Target, a sigma factor from Alistipes (possibly just one domain of it): MAYTFDISDNRRIVEALKTGDEETFKEVYTAFCAPLRHYATTILQNEQAAYEVVQDVFTAVWLNRKRLDAAKPLRNYLLRAVHNNSLRLLKYDEARRRREISAAAELHGGWDQEKEVPPPNWPLLFHGFLNRAAKCC

Starting design, an 89-residue minibinder: SREAMRELIRTMIKAMKAAGLDVSPILEYRKRAAAAAGDDDDDDEAEEEIDLQSSVLIFRILKRAAKRGDDEAERIYREFRRQLFALVL

Modelled complex:
Amino acid sequence: MAYTFDISDNRRIVEALKTGDEETFKEVYTAFCAPLRHYATTILQNEQAAYEVVQDVFTAVWLNRKRLDAAKPLRNYLLRAVHNNSLRLLKYDEARRRREISAAAELHGGWDQEKEVPPPNWPLLFHGFLNRAAKCC
Amino acid sequence: SREAMRELIRTMIKAMKAAGLDVSPILEYRKRAAAAAGDDDDDDEAEEEIDLQSSVLIFRILKRAAKRGDDEAERIYREFRRQLFALVL
Repeated sequence: MAYTFDISDNRRIVEALKTGDEETFKEVYTAFCAPLRHYATTILQNEQAAYEVVQDVFTAVWLNRKRLDAAKPLRNYLLRAVHNNSLRLLKYDEARRRREISAAAELHGGWDQEKEVPPPNWPLLFHGFLNRAAKCC
Repeated sequence: SREAMRELIRTMIKAMKAAGLDVSPILEYRKRAAAAAGDDDDDDEAEEEIDLQSSVLIFRILKRAAKRGDDEAERIYREFRRQLFALVL
């Protein structure tokens, strides 16, 4: 009870992240995951895609934690990153859909190879990690 | 855990090799970094740094390949991201 996490203490949070403090990372994720997913959903109109954007942003924060700037609000960085990545994904999906429509028109001309088959080797490589899938929230 | 992270990196490197991606930058980095750390070193922080930089290199290689339209690299990228995130939380 004597120790509590204070999401408003930006400098303390960022300095802890820079040293690799996983407990601070978990607390930051817990505080921001839901509001950021909600925001990304307003852009993407797709809750699963929004979750993946948020996951990608937090992964990038963790991997690049030593480059964080304690003088800048981490909250603002997170929001900007989620915003930018959501817009990028939205544009990518629109471009991919246009390519798939064009490819479908050409496929009426003779292609047959649409199989939803994962690569044979990599599902086995991830087997142990798939069973430990993290629960968000 | 450091052991789970190291196993994930090893697994990703194997998947990247099977997908035909050039993993030489990762392997050369790890070899050089291990030599610089010396032997019989209990410096767990040095090992964590090697794994962190290896992860950065893995994401960089996968991201570039996915941008070129390599669908298998895209799948490996998303799975590595998911697994790495799960390990930290």

The site was mainly helical. The target offered a hydrophobic surface around F25, Y29, W62 and L63, along with acidic E52 and D56 and basic R65, K66 and R67. The binder met it with helix 3, helix 4 and its terminal L89. Every structure and binding outcome here came from prediction rather than experiment. Each design was made from, and compared with, the best one so far, called the template.

## Design 1: V88A

V88A was predicted to be harmful. In binder helix 4, V88 had rested against target F25 and W62, and with alanine the complex could not be modelled reliably. A lone methyl group probably covered too little of these aromatic rings.

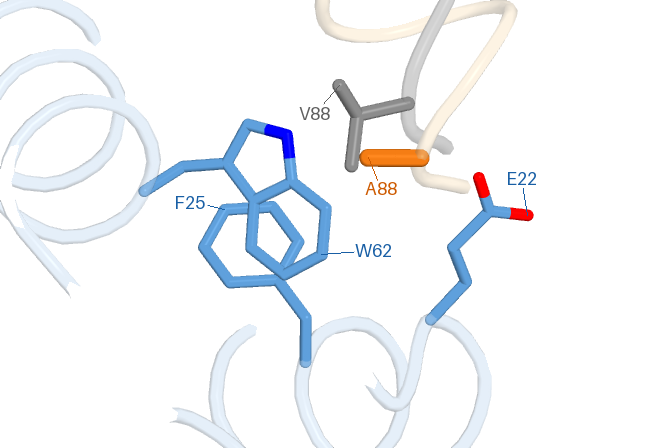
V88A beside target E22, F25 and W62, with the old side chain gray, the new one orange and target residues blue. Throughout, dashed lines are the polar contacts of just the one model drawn; the description keeps to bonds found in a majority of the models.

## Design 2: E49D

With E49D, the modelled interaction got stronger, and this became the template. Both acids formed a salt bridge from helix 3 to target K66. The binder shifted, and its R81 lost a salt bridge to target E52. These contacts did not explain the gain.

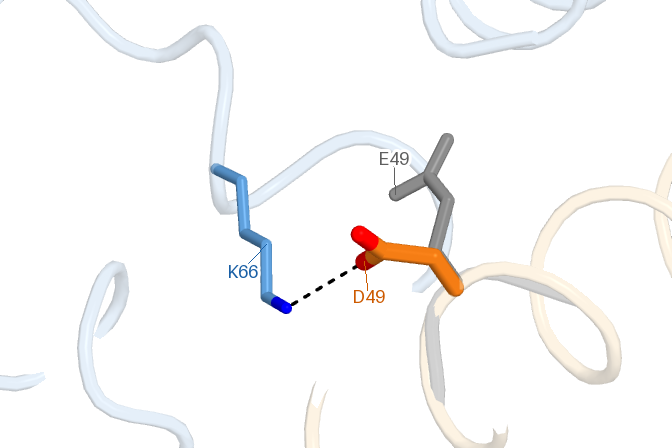
E49D near target K66, with the old binder overlaid on the new pose.

## Design 3: V56R

V56R was predicted to be very helpful and was carried forward. Valine, in helix 3, had made no consistent contact. Arginine lay against target L63 and hydrogen-bonded to N64, a reach that apparently outweighed the like charge of target R67 nearby.

Binder F80 and L84 also picked up target L63 and W62, respectively. Binder R81 regained its bridge to target E52, while binder L89 lost a backbone hydrogen bond to target K26.

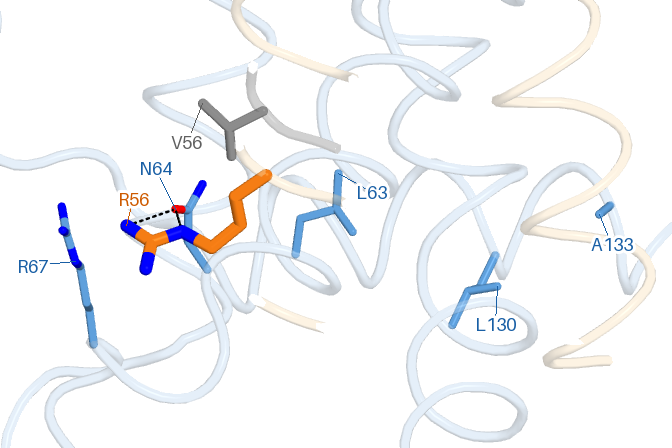
V56R with target L63, N64, R67, L130 and A133.

## Design 4: R56Q

R56Q was predicted to be harmless, with no gain, so the template kept arginine. Glutamine still touched target L63 and hydrogen-bonded to its backbone instead of to N64. Length and hydrogen bonding therefore seemed to matter more than positive charge.

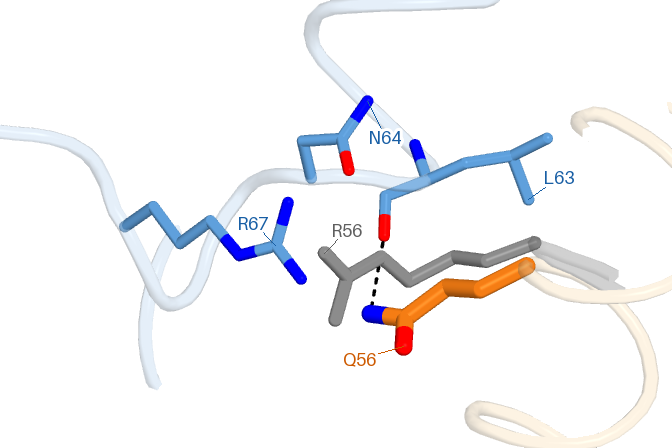
R56Q with target L63, N64 and R67.

## Design 5: F59L

The modelled interaction got much weaker with F59L. The phenylalanine in helix 3 had covered target T59 and L63, and leucine left no dependable placement for the binder. In this template, the smaller side chain may have filled too little space.

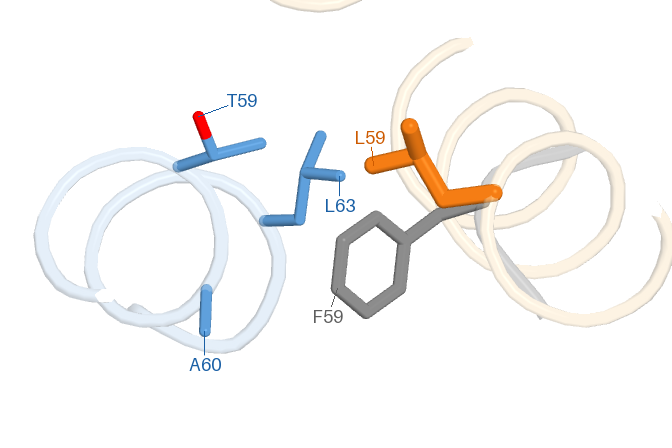
F59L overlaid on the template's pose, with target T59, A60 and L63.

## Design 6: V88I

V88I left the modelled interaction essentially unchanged and was not kept. Isoleucine touched target E22, F25 and W62, just as valine had in the template. The extra carbon apparently fitted but added little.

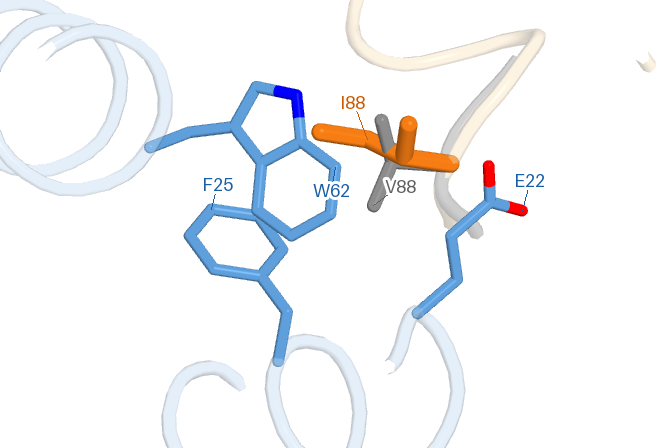
V88I with target E22, F25 and W62.

## Design 7: E48D and D49W

Together, E48D and D49W were predicted to be harmful. Neither acid at binder position 48 made a lasting contact. Tryptophan at 49 leaned on target K66 but could not form aspartate's salt bridge. That loss was the likelier cause, although neither replacement was tested alone.

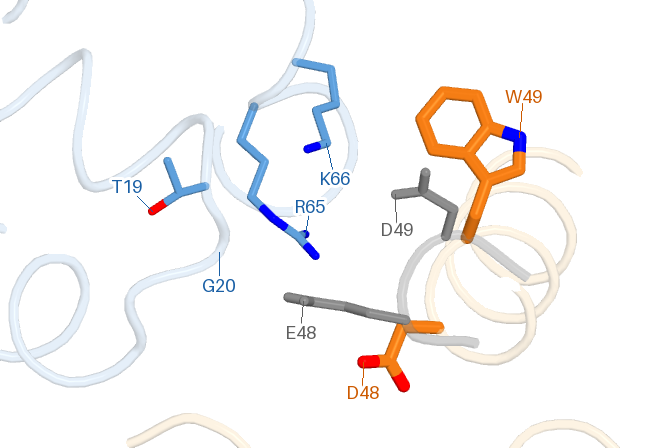
E48D and D49W with target T19, G20, R65 and K66.

## Design 8: L52W

L52W made the modelled interaction far weaker. Leucine, in helix 3, had nestled against target L63, R65 and K66. Tryptophan kept K66 and hydrogen-bonded to the L63 backbone, but lost the snug contact with L63 and R65. Binder F59 gained target A60, yet the large indole probably fitted this spot poorly.

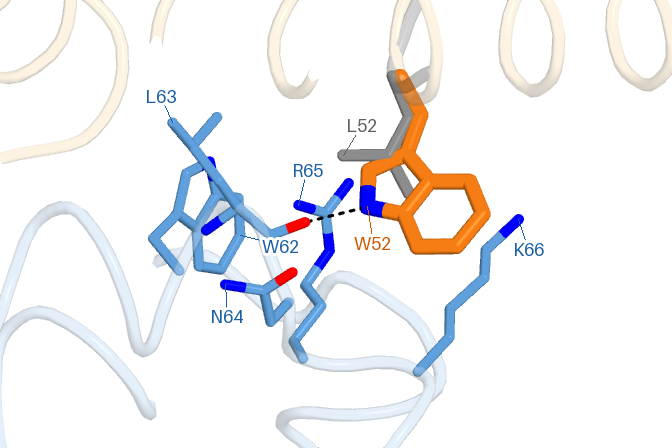
L52W with target W62, L63, N64, R65 and K66, with the old binder overlaid on the new pose.

## Design 9: F59R

F59R was predicted to be very harmful. Arginine lost the ring's contacts with target T59 and L63 and found no stable partner, suggesting that a charged group did not suit this surface. The binder shifted, with its L52 leaving target R65 and K66 and its R56 no longer resting on target L63. New contacts, including a salt bridge from binder E45 to target K66, did not compensate.

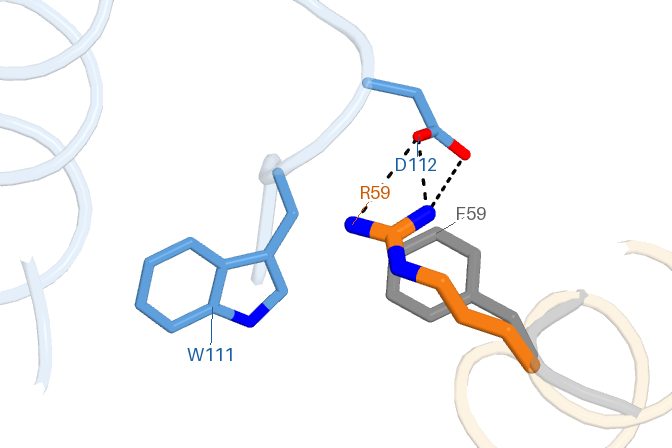
F59R with target W111 and D112, with the old binder overlaid on the new pose.

## Design 10: F85L and V88I

Pairing F85L with V88I strengthened the modelled interaction and gave a new template. In helix 4, F85 had touched target F25, Q55, F58 and T59, whereas leucine kept only F25 and Q55. I88 retained valine's partners. Binder R56 gained a hydrogen bond to the target L63 backbone, and binder R81 settled against target D56.

Since V88I alone had been neutral, the gain probably came from F85L or the combination. The smaller leucine may have let its neighbours sit better.

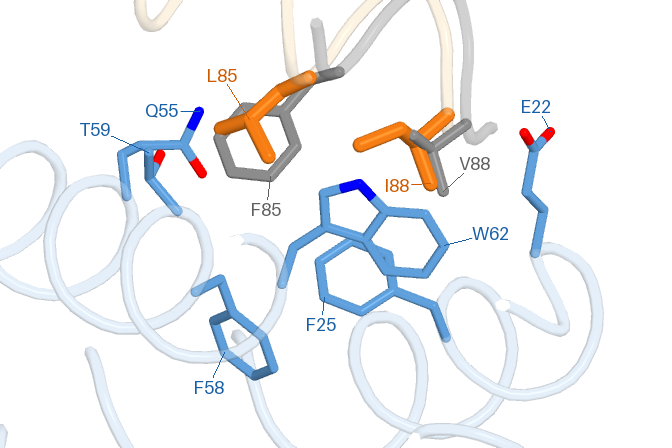
F85L and V88I with target E22, F25, Q55, F58, T59 and W62.

## Design 11: R56Q

On the new template, R56Q was again predicted to be harmless, and arginine stayed. Glutamine preserved both the contact with target L63 and the hydrogen bond to its backbone. Losing the bond to target N64 may have been offset by removing the repulsion from target R67.

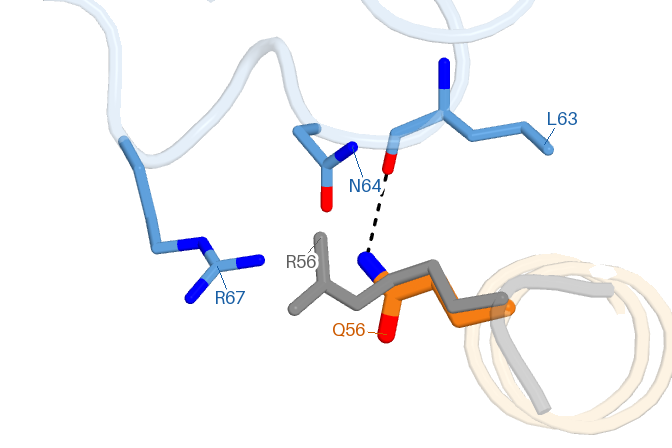
R56Q beside target L63, N64 and R67.

## Design 12: F59L and L89F

The modelled interaction held about level with F59L and L89F, and the template stood. Binder L59 only grazed target T59 and L63. At the binder's terminus, F89 kept leucine's contacts with target F25, K26 and Y29, but not its backbone hydrogen bond to K26.

Binder R56 lost its bond to target N64, while binder E48, S55 and R81 gained target K66, L63 and T59, respectively. F59L had been very harmful earlier, but the template had also changed, so the tolerance could not be credited to L89F.

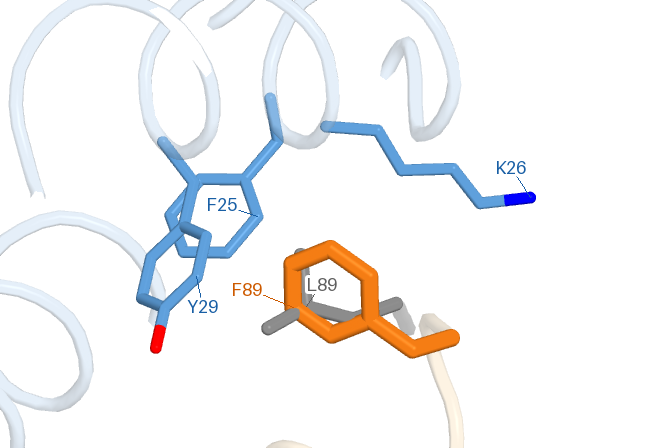
L89F with target F25, K26 and Y29.

## Design 13: L85N

L85N was predicted to be very harmful. Leucine had sat against target F25 and Q55, and asparagine gave no trustworthy model of the complex. The two are similar in size, so a polar amide beside the F25 ring was the likely problem.

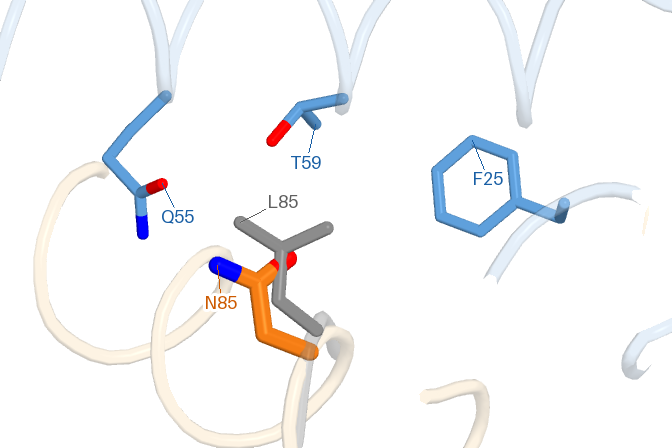
L85N overlaid on the template's pose, with target F25, Q55 and T59.

## Design 14: F59D

With F59D, the modelled interaction weakened sharply. Aspartate still touched target L63 but lost T59. Binder R81 picked up target T59, while binder Y77 stopped resting against target D56. As with arginine, a charge was probably a poor substitute for the nonpolar ring.

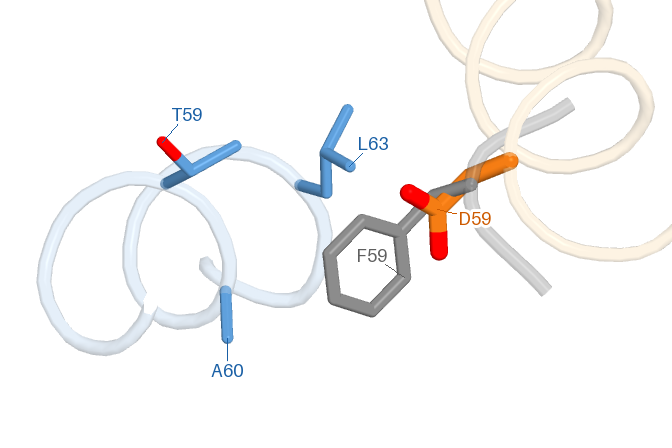
F59D with target T59, A60 and L63.

## Design 15: R56D and L85D

Combining R56D and L85D was predicted to be very harmful, and the binder could no longer be placed with confidence. Aspartate at 56 lacked the length with which arginine had reached target L63 and N64. At 85, it replaced leucine with a charge next to target F25. Either could have been responsible, though L85N had already suggested that position 85 disfavored polarity.

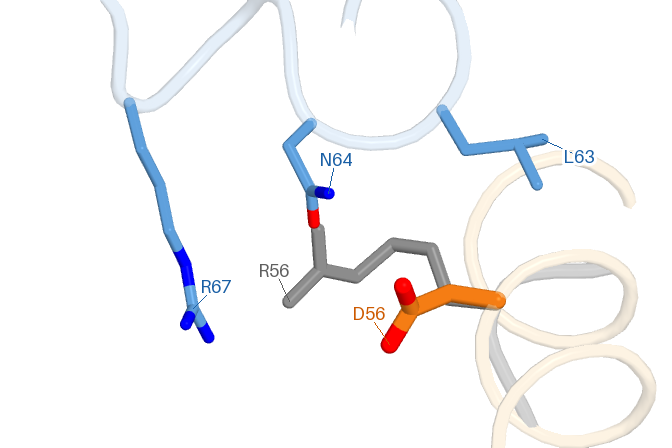
R56D overlaid on the template's pose, with target L63, N64 and R67.

## Design 16: L52K and Y77F

The modelled interaction became much weaker with L52K and Y77F. Lysine kept leucine's contacts with target R65 and K66, but lost L63 and brought a like charge close to K66. In helix 4, F77 still touched target D56 but lacked the hydroxyl that had hydrogen-bonded to it. Both changes looked costly, and their effects were not separated.

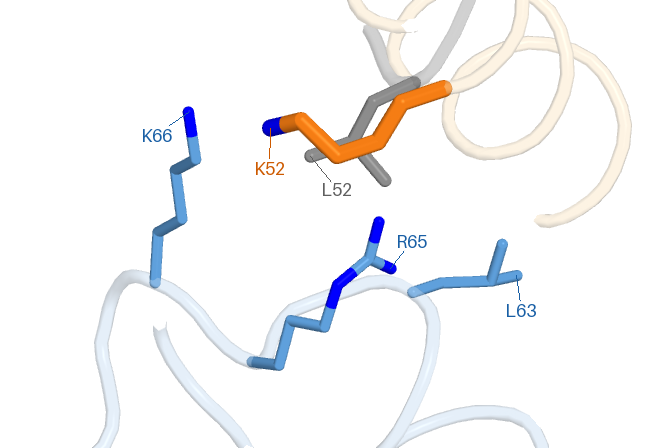
L52K with target L63, R65 and K66.

## What the predictions favored

The best design was design 10, carrying E49D, V56R, F85L and V88I. Its interface was modelled with confidence, and its predicted interaction was far stronger than the starting design's.

Final sequence: SREAMRELIRTMIKAMKAAGLDVSPILEYRKRAAAAAGDDDDDDEAEEDIDLQSSRLIFRILKRAAKRGDDEAERIYREFRRQLLALIL

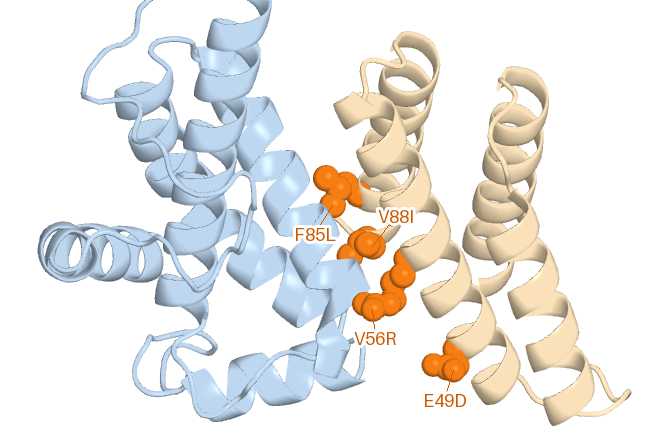
The final complex, with the target pale blue, the binder pale orange and side chains that differ from the start as orange spheres.

Around target L63, the predictions favored leucine at binder position 52, phenylalanine at 59 and a long hydrogen-bonding side chain at 56, either arginine or glutamine. Binder F80 and L84 added cover there. Around target F25, they favored hydrophobic residues at binder 85, 88 and 89: leucine at 85, isoleucine or valine at 88, and leucine or possibly phenylalanine at 89.

Polar contacts completed the interface. Binder D49 paired with target K66, and binder Y77 hydrogen-bonded to target D56. Binder R78 and R81 engaged target E52, binder R81 and K63 engaged target D56, and binder K67 reached target D112. These arginines and lysines were never varied, so their importance remained untested.

The predictions argued against charge at binder position 59, polarity at 85, alanine at 88 and tryptophan at 52, while leucine at 59 was risky. From paired replacements only, they also cautioned against losing the acid at 49 or the hydroxyl at 77, and against lysine at 52 or aspartate at 56.